Substitutions in a minibinder against ribosome-binding factor A

The target is ribosome-binding factor A from Chloroflexota, possibly a single domain of it: MPSRRIERINHLLRQEIADLLTREVKDATLHSALISITDVETSSDLRSAKVYFSVYGDEEEIKAAEAHLKRASGFLHHNLKERLDLRHTPYLEFVVDRSLARGDRIMRLMRTIEEERGHQEP

The starting design is a 93-residue minibinder: MDFDEKELPKMSDLELLEFYADFSEQAEKEGMSAKEVLRFIKRFFKALSKSNPDFKRFYEKNIGKAENSKDPDRVLDFGLALLEKFIQFRRRQ

Predicted structure:
């Protein structure tokens, strides 16, 4: 089970990656896509993070989003490093999340929002 | 389920998610068609879009993705994706 520190980092990364995808990424595919960041799993040494995402769309749209996220990983890493006061900013590995039922996804979103209220500031 | 279009944008993120969850459950129980679900979703998000110009642009760009779906579950999933984006846009407002 991840530590409270890793859980806090996971939450922070999920929030910041989602914001960067919405507001800072200029890639037309990523800017317009319905991408949800569903979970983040940061390694214990803080060097890497698996970023799970889902995309509303057909298989071609999912594959396109995945490819564009992988190309954007350096940009996202750089921006995270500038936004966050972490000794190490994890490098990102994007993983398609195809398995979530809508109910489970809503519950995860509600948990994320509740965690933000507990972890907000900084 | 019904809502007041002027009051909807005043609901918190958790309240919006809970409301959408309740609608989704009701739509499944009642066997709502994809067209019926889409009609609700258009009204719901049109109301929310009035409170956030960036989301309004995003909504208008993406609403067409659900127009021809025959599967109400796909339309419900689409609506959840839009709600998540609205929450993201609103948090930076």
């Amino acid at each position: 089970m991840p530590s409270r520190r890793i859980e806090r980092i996971n939450h922070l990364l999920r929030q910041e990656i989602a914001d960067l995808l919405t507001r800072e990424v200029k890639d037309a595919t990523l800017h317009s896509a319905l991408i949800s960041i569903t979970d983040v799993e940061t390694s214990s040494d803080l060097r890497s993070a698996k970023v799970y995402f889902s995309v509303y769309g057909d298989e071609e749209e999912i594959k396109a989003a995945e490819a564009h996220l992988k190309r954007a990983s350096g940009f996202l890493h750089h921006n995270l490093k500038e936004r966050l006061d972490l000794r190490h900013t994890p490098y990102l590995e994007f993983v398609v999340d195809r398995s979530l039922a809508r109910g489970d996804r809503i519950m995860r979103l509600m948990r994320t929002i509740e965690e933000e209220r507990g972890h907000q500031e900084p | 389920m019904d809502f007041d279009e002027k009051e909807l944008p005043k609901m918190s993120d958790l309240e919006l998610l809970e409301f959408y969850a309740d609608f989704s459950e009701q739509a499944e129980k009642e066997g709502m068609s994809a067209k019926e679900v889409l009609r609700f979703i258009k009204r719901f998000f049109k109301a929310l879009s009035k409170s956030n110009p960036d989301f309004k642009r995003f909504y208008e760009k993406n609403i067409g993705k659900a127009e021809n779906s025959k599967d109400p579950d796909r339309v419900l999933d689409f609506g959840l994706a839009l709600l998540e984006k609205f929450i993201q846009f609103r948090r930076r407002q």

The site spans helical, strand and loop residues of the target. Binder helix 1 lies against target Ile106, Leu109, Met110 and Ile113, and helix 3 meets target Ser32 and Leu34. Helix 4 runs from target Arg102 past Tyr56 and Ser36 to Thr22 and Asp19. The structures and binding effects that follow, however plausible, are computed and not measured. Each round makes substitutions in the incumbent, the best binder so far.

1. L76M and F89M, both in helix 4, leave predicted binding about the same. Met76 rests against target Arg102 as leucine does, and Met89 keeps the contact with target Thr22. A backbone hydrogen bond to target Arg23 disappears, as does binder Glu28's salt bridge to Arg102. Flexible, nonpolar methionine seems an adequate stand-in, but the starting design stays.

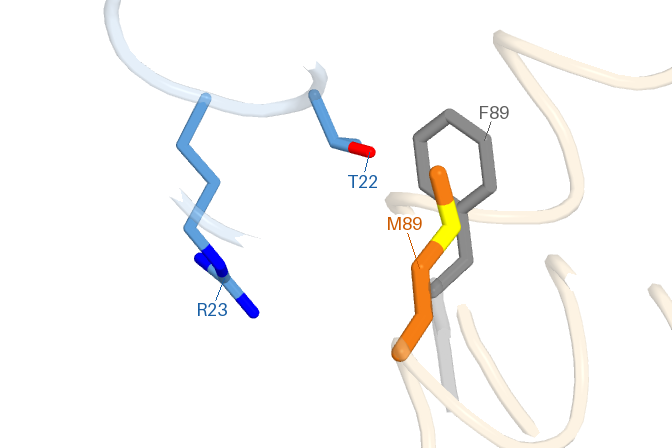
F89M beside target Thr22 and Arg23, with the old side chain gray, the new one orange and target residues blue. Dashes in these pictures mark polar contacts in a single prediction; only those that persist from model to model count as bonds in the text.

2. D77N with F78L is predicted to be harmless, though no improvement. In helix 4, Asn77 replaces a salt bridge to target Arg102 with a hydrogen bond, while Leu78 retains phenylalanine's contacts with target Leu34 and Tyr56. Other acidic binder residues around Arg102 may make this one charge dispensable. Neither substitution is kept.

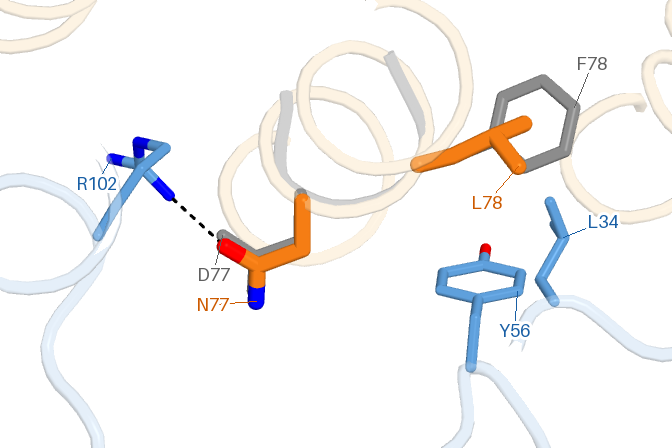
F78L and D77N with target Leu34, Tyr56 and Arg102.

3. With L17E and D73E, predicted affinity is lower. In the incumbent, Leu17 of helix 1 lies on target Leu109 and Met110, and Asp73 of helix 4 holds target Arg102 by a salt bridge and a backbone hydrogen bond. The variant cannot be placed reliably. A charge on the nonpolar patch is a likely cost, although lengthening the acid at 73 could also matter.

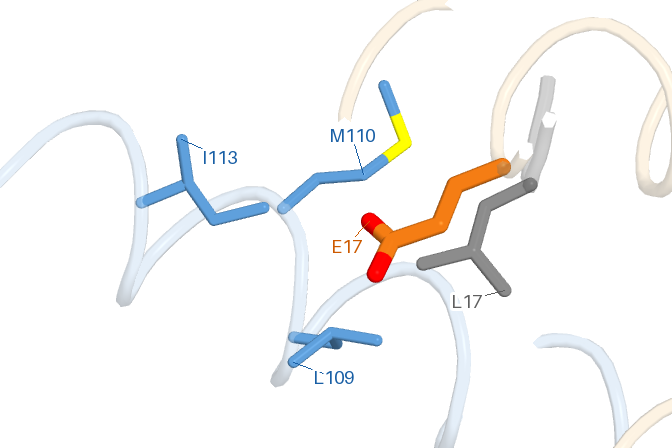
L17E with target Leu109, Met110 and Ile113.

4. The combination L17E, E28Q and L80R is predicted to bind much more weakly, and its position on the target is uncertain. Besides charging position 17, it removes the acid that pairs with target Arg102. It also replaces Leu80, which touches target Arg105 and Ile106, with a positive side chain that neighboring arginines would probably repel. The incumbent stands.

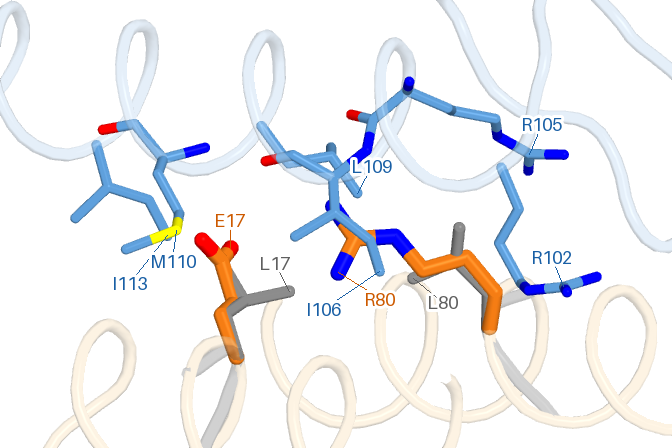
L80R and L17E laid onto the earlier design's pose, with target Arg102, Arg105, Ile106, Leu109, Met110 and Ile113.

5. L14K, L17F and L76F together come out far behind in the prediction. The incumbent's Leu14, in helix 1, covers target Met110, Ile113 and Glu114, and lysine would bring charge to that partly nonpolar surface. The phenylalanines add bulk against target Leu109 and Arg102. With no dependable model of the complex, charge and crowding both remain possible explanations.

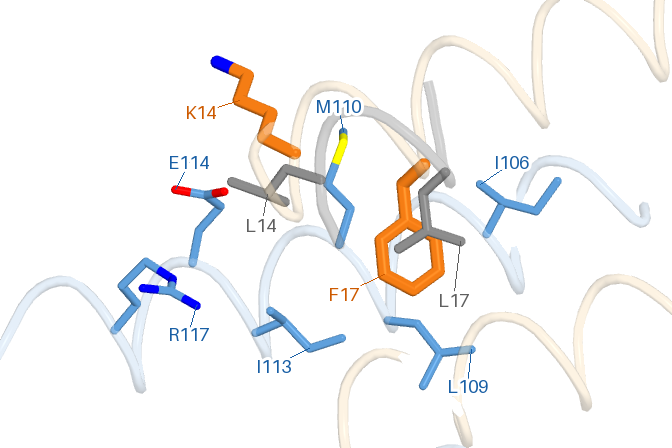
L17F and L14K with target Ile106, Leu109, Met110, Ile113, Glu114 and Arg117.

6. A variant carrying K65R, K85R and R91L is predicted to bind more tightly and becomes the incumbent. Both lysines only graze the target. Arg65, in helix 3, now hydrogen-bonds to the backbone of target Ser32 and Tyr56, lies against Leu34 and forms a salt bridge with Glu61. In helix 4, Arg85 bonds to the backbone of target Ala33, while Leu91 trades a salt bridge with target Glu116 for contact with Gln15. Arginine's broad, hydrogen-donating tip plausibly suits these backbone groups, but no single substitution can be credited.

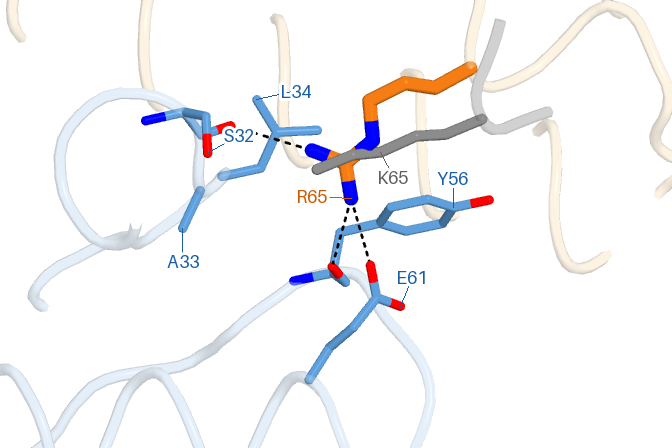
K65R with target Ser32, Ala33, Leu34, Tyr56 and Glu61.

7. Predicted binding is far weaker with D73V, L80K and E84F, all in helix 4. Valine cannot keep the salt bridge to target Arg102, and phenylalanine cannot reproduce Glu84's hydrogen bond to target Ser36 or salt bridge to Arg105. Removing these acids while adding a lysine probably spoils the match to a positive surface. No convincing bound arrangement emerges.

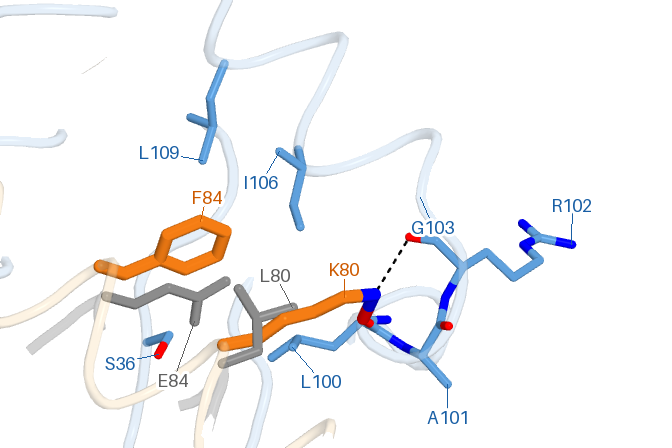
L80K and E84F with target residues including Ser36, Arg102, Ile106 and Leu109.

8. The pair L80W and I87F is predicted to be very harmful. The incumbent's Leu80 sits against target Arg105 and Ile106, and its Ile87 against target Ile113. Both replacements are hydrophobic but larger, so they may hold helix 4 away from the target. The variant's placement is too uncertain to confirm this.

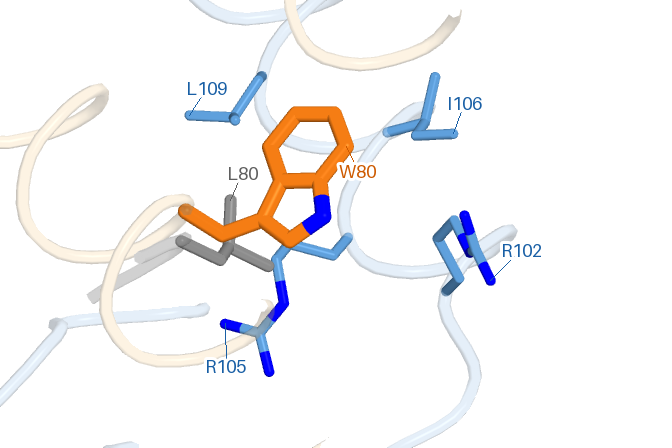
L80W with target Arg102, Arg105, Ile106 and Leu109.

9. F78L with R85Q comes out ahead in the prediction and is carried forward. Leu78 keeps target Tyr56 but leaves Leu34, and Gln85 gives up the bond to target Ala33, only brushing Val25. Meanwhile, in helix 3, binder Asp54 switches its salt bridge from target Arg23 to Lys26, and Phe58 reaches target Val25. The smaller side chains may let the binder settle differently. Since F78L brought no gain in round 2, its companions may matter.

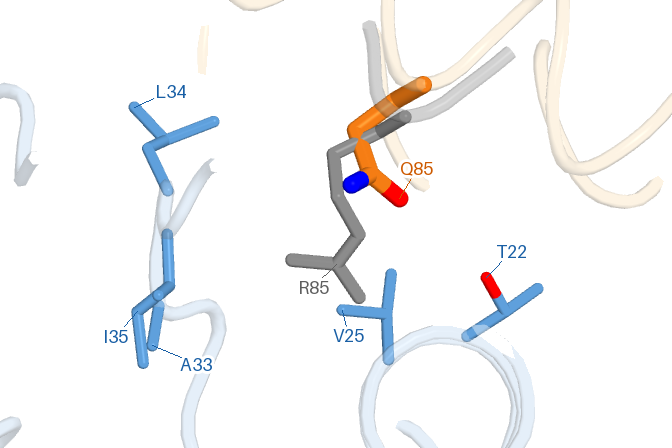
R85Q with target Thr22, Val25, Ala33, Leu34 and Ile35.

10. A81L and L82I give much lower predicted affinity. Ala81 in helix 4 touches target Leu34, whereas Leu81 meets target Ser36 and Tyr56, and binder Glu84 loses its packing against Ser36. Position 82 has no consistent target contact in either form. The larger residue at 81 may disturb a close fit, or branched Ile82 may unsettle the binder's helix. The incumbent remains.

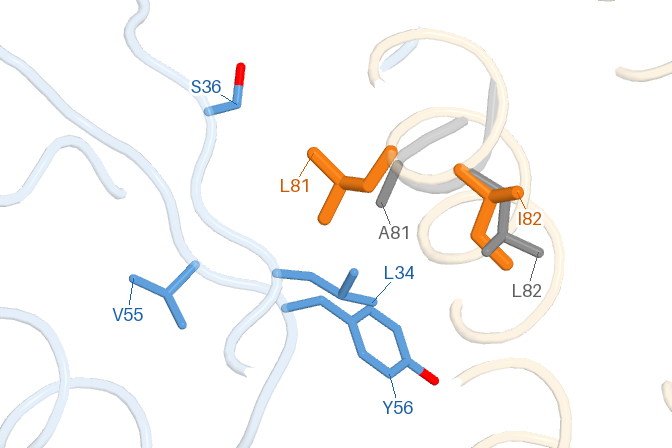
A81L and L82I with target Leu34, Ser36, Val55 and Tyr56.

11. With D54E, R74A and L80H, the design is predicted to bind far more weakly and has no well-defined placement. In the incumbent, Asp54 pairs with target Lys26, Arg74 makes a backbone hydrogen bond to target Tyr56, and Leu80 lies on target Ile106. Glutamate keeps the charge and alanine keeps the backbone, so suspicion falls on the polar histidine ring, without proof.

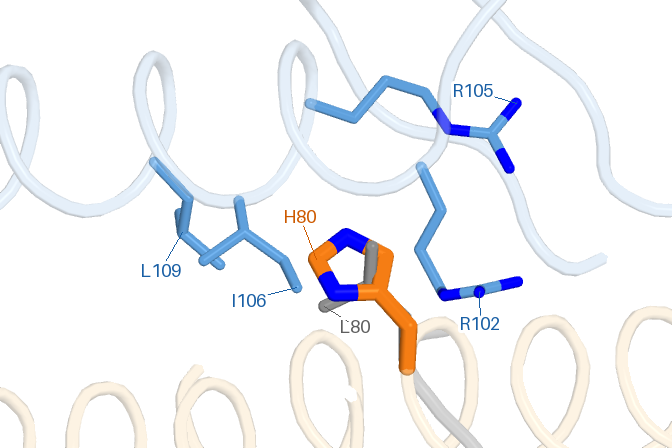
L80H with target Arg102, Arg105, Ile106 and Leu109.

12. Y20R plus F58M falls far behind in the prediction. The incumbent's Tyr20, in helix 1, scarcely reaches target Ile106, while Phe58 covers target Val25 and Leu34. Methionine may cover these less well than a ring, or arginine may disrupt the binder's own packing. The complex is too poorly determined to tell.

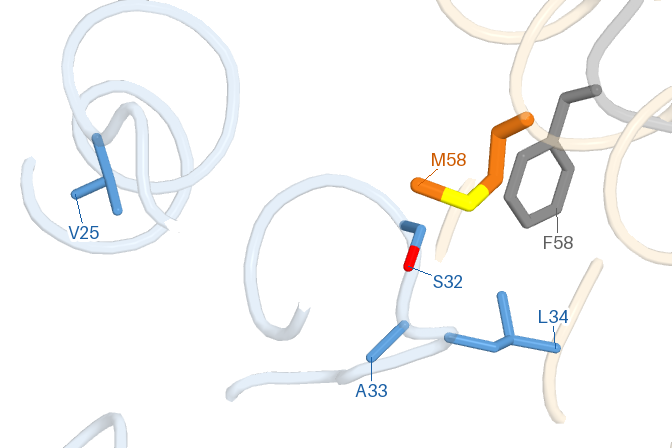
F58M with target Val25, Ser32, Ala33 and Leu34.

13. Predicted affinity is much lower for D73W with Q88I, and no reliable complex results. The incumbent's Gln88, in helix 4, makes only glancing contact with target Ala18 and Thr22. The likelier cost is exchanging Asp73, a partner of target Arg102, for a bulky neutral ring. Together with rounds 3 and 7, this suggests a preference for a short acid there.

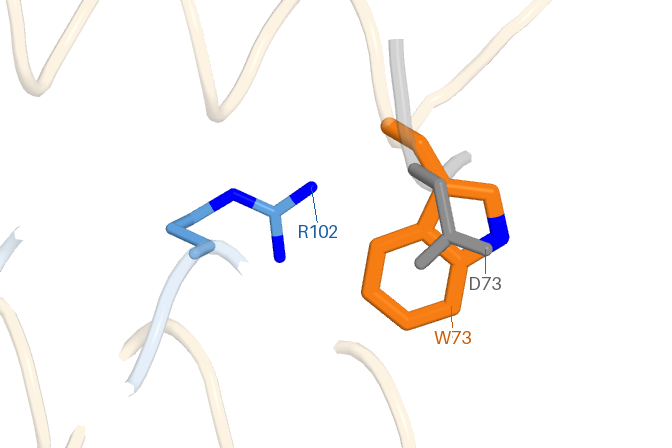
D73W with target Arg102.

14. L76I and L78K are predicted to be strongly harmful as a pair. The leucines they replace rest on target Arg102 and Tyr56, respectively. Lysine brings charge to a nonpolar contact, and isoleucine, branched near the backbone, suits a helix less well than leucine or methionine. Both explanations are tentative, since the variant cannot be positioned with confidence.

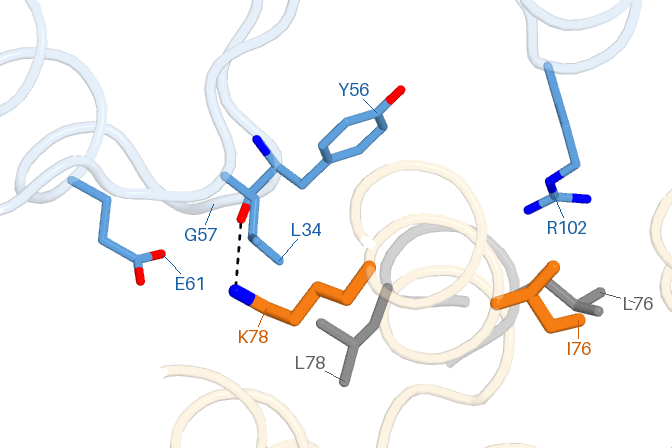
L78K and L76I with target Leu34, Tyr56, Gly57, Glu61 and Arg102.

15. S24A with L78F is predicted to bind more weakly. In helix 1, alanine lacks the hydroxyl that bonds to target Arg102. Phe78 regains target Leu34 alongside Tyr56, and binder Gln85 gains a bond to the backbone of target Ile35, yet these do not compensate. The lost hydroxyl, the restored ring or both could be responsible, and Ser24 and Leu78 stay.

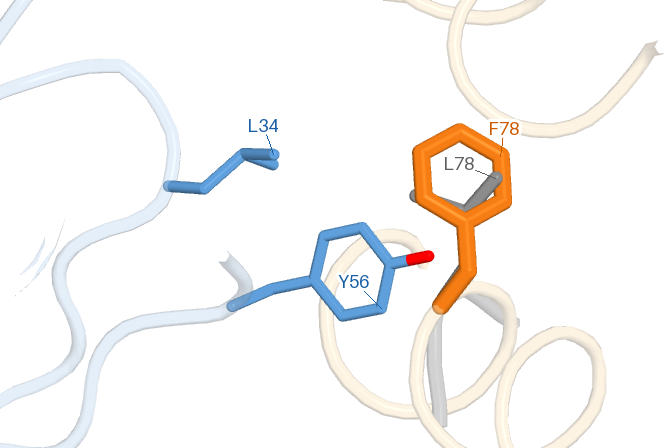
L78F with target Leu34 and Tyr56.

16. Predicted binding is much weaker after L17W and N62D, leaving the binding geometry unresolved. The incumbent's Leu17 fits among target Ile106, Leu109 and Met110, where tryptophan is probably too large. Asn62, in helix 3, only skims target Ser32 and Leu34, although an added charge beside that leucine could also be costly.

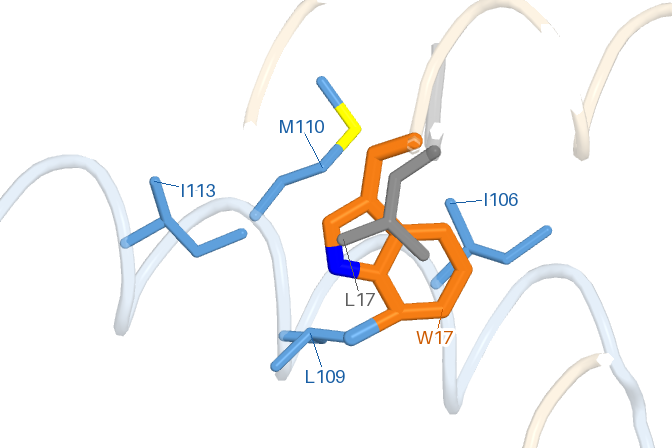
L17W with target Ile106, Leu109, Met110 and Ile113.

17. L76P and L91F come out behind in the prediction. Pro76 still touches target Arg102, and position 91 merely shifts its faint contact from target Arg117 to Glu116. Farther away, binder Asp54 loses target Lys26, and Phe58 loses target Val25. Proline may distort helix 4 and alter how the binder sits, but the contacts at the substituted positions explain little.

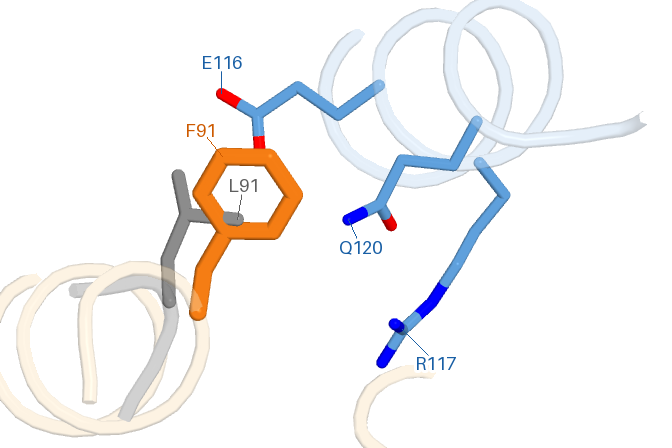
L91F with target Glu116, Arg117 and Gln120.

18. The pair I87L and R92S is predicted to be helpful and becomes the incumbent. Near the end of helix 4, Ser92 replaces arginine's salt bridge to target Asp19 with a hydrogen bond and adds a backbone hydrogen bond to target Lys26. Leu87 touches target Ile113 more lightly than isoleucine does. Binder Gln88 now settles on target Ala18 and Thr22, and Leu91 on target Arg117, although Asp54 loses its salt bridge. A smaller residue at 92 may let the helix end fit more closely.

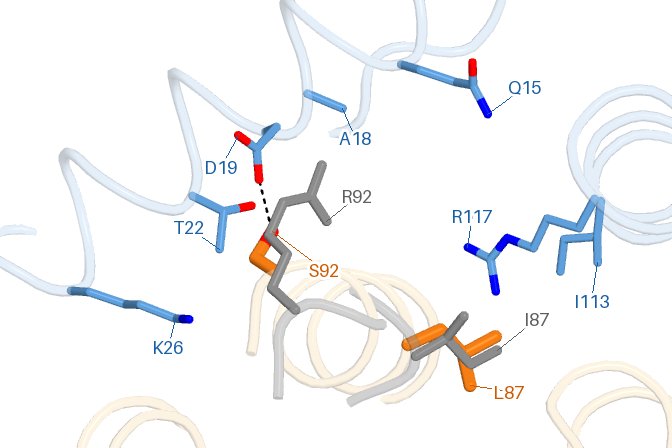
R92S and I87L with target residues including Asp19, Thr22, Lys26, Ile113 and Arg117.

19. L14R with R65Y makes predicted affinity far lower. Arg14 gains a salt bridge to target Glu114 but abandons leucine's packing on Met110 and Ile113. Tyr65 touches target Tyr56 and bonds to the backbone of Ser32, but loses the Glu61 salt bridge, the Tyr56 backbone bond and the Leu34 contact. The new polar contacts appear to be poor compensation, and neither substitution is kept.

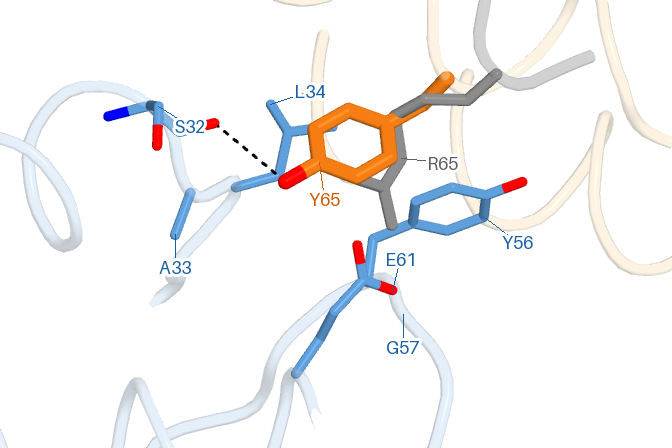
R65Y with target Ser32, Ala33, Leu34, Tyr56, Gly57 and Glu61.

The best design is that of round 18, which differs from the start by K65R, F78L, K85Q, I87L, R91L and R92S. It is predicted to bind far more tightly than the starting design, through a confidently modelled interface.

Its sequence is: MDFDEKELPKMSDLELLEFYADFSEQAEKEGMSAKEVLRFIKRFFKALSKSNPDFKRFYEKNIGRAENSKDPDRVLDLGLALLEQFLQFRLSQ

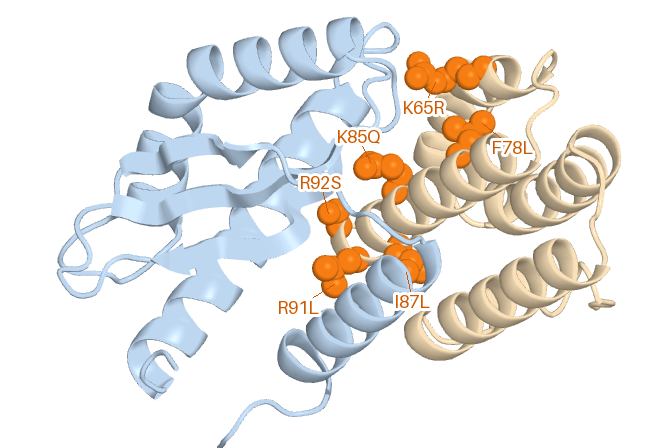
The final complex, with the target pale blue, the binder pale orange and side chains that differ from the start as orange spheres.

Because substitutions always came in groups, the preferences of individual positions are inferences. Against the target's Ile106, Leu109, Met110 and Ile113, the predictions favor medium-sized aliphatic side chains, namely the binder's Leu14, Leu17 and Leu80. Every variant with a charged or aromatic residue at these positions fares worse. Around target Arg102 and Arg105, they favor acids and hydrogen-bond partners, especially binder Asp73, Glu84 and Ser24, with an unstrained nonpolar residue such as leucine or methionine at 76.

Across target Val25, Leu34, Tyr56 and Glu61, the favored binder offers an aromatic Phe58, a hydrogen-bonding Arg65, a nonpolar Leu78 and a small Ala81. Toward the end of helix 4, the predictions favor neutral Gln85, Leu87, Leu91 and Ser92, even at the price of salt bridges. They argue against positive charge beside target Arg102 and Arg105, extra bulk in close contacts, proline at 76, and trading hydrophobic packing at 14 for a charge pair.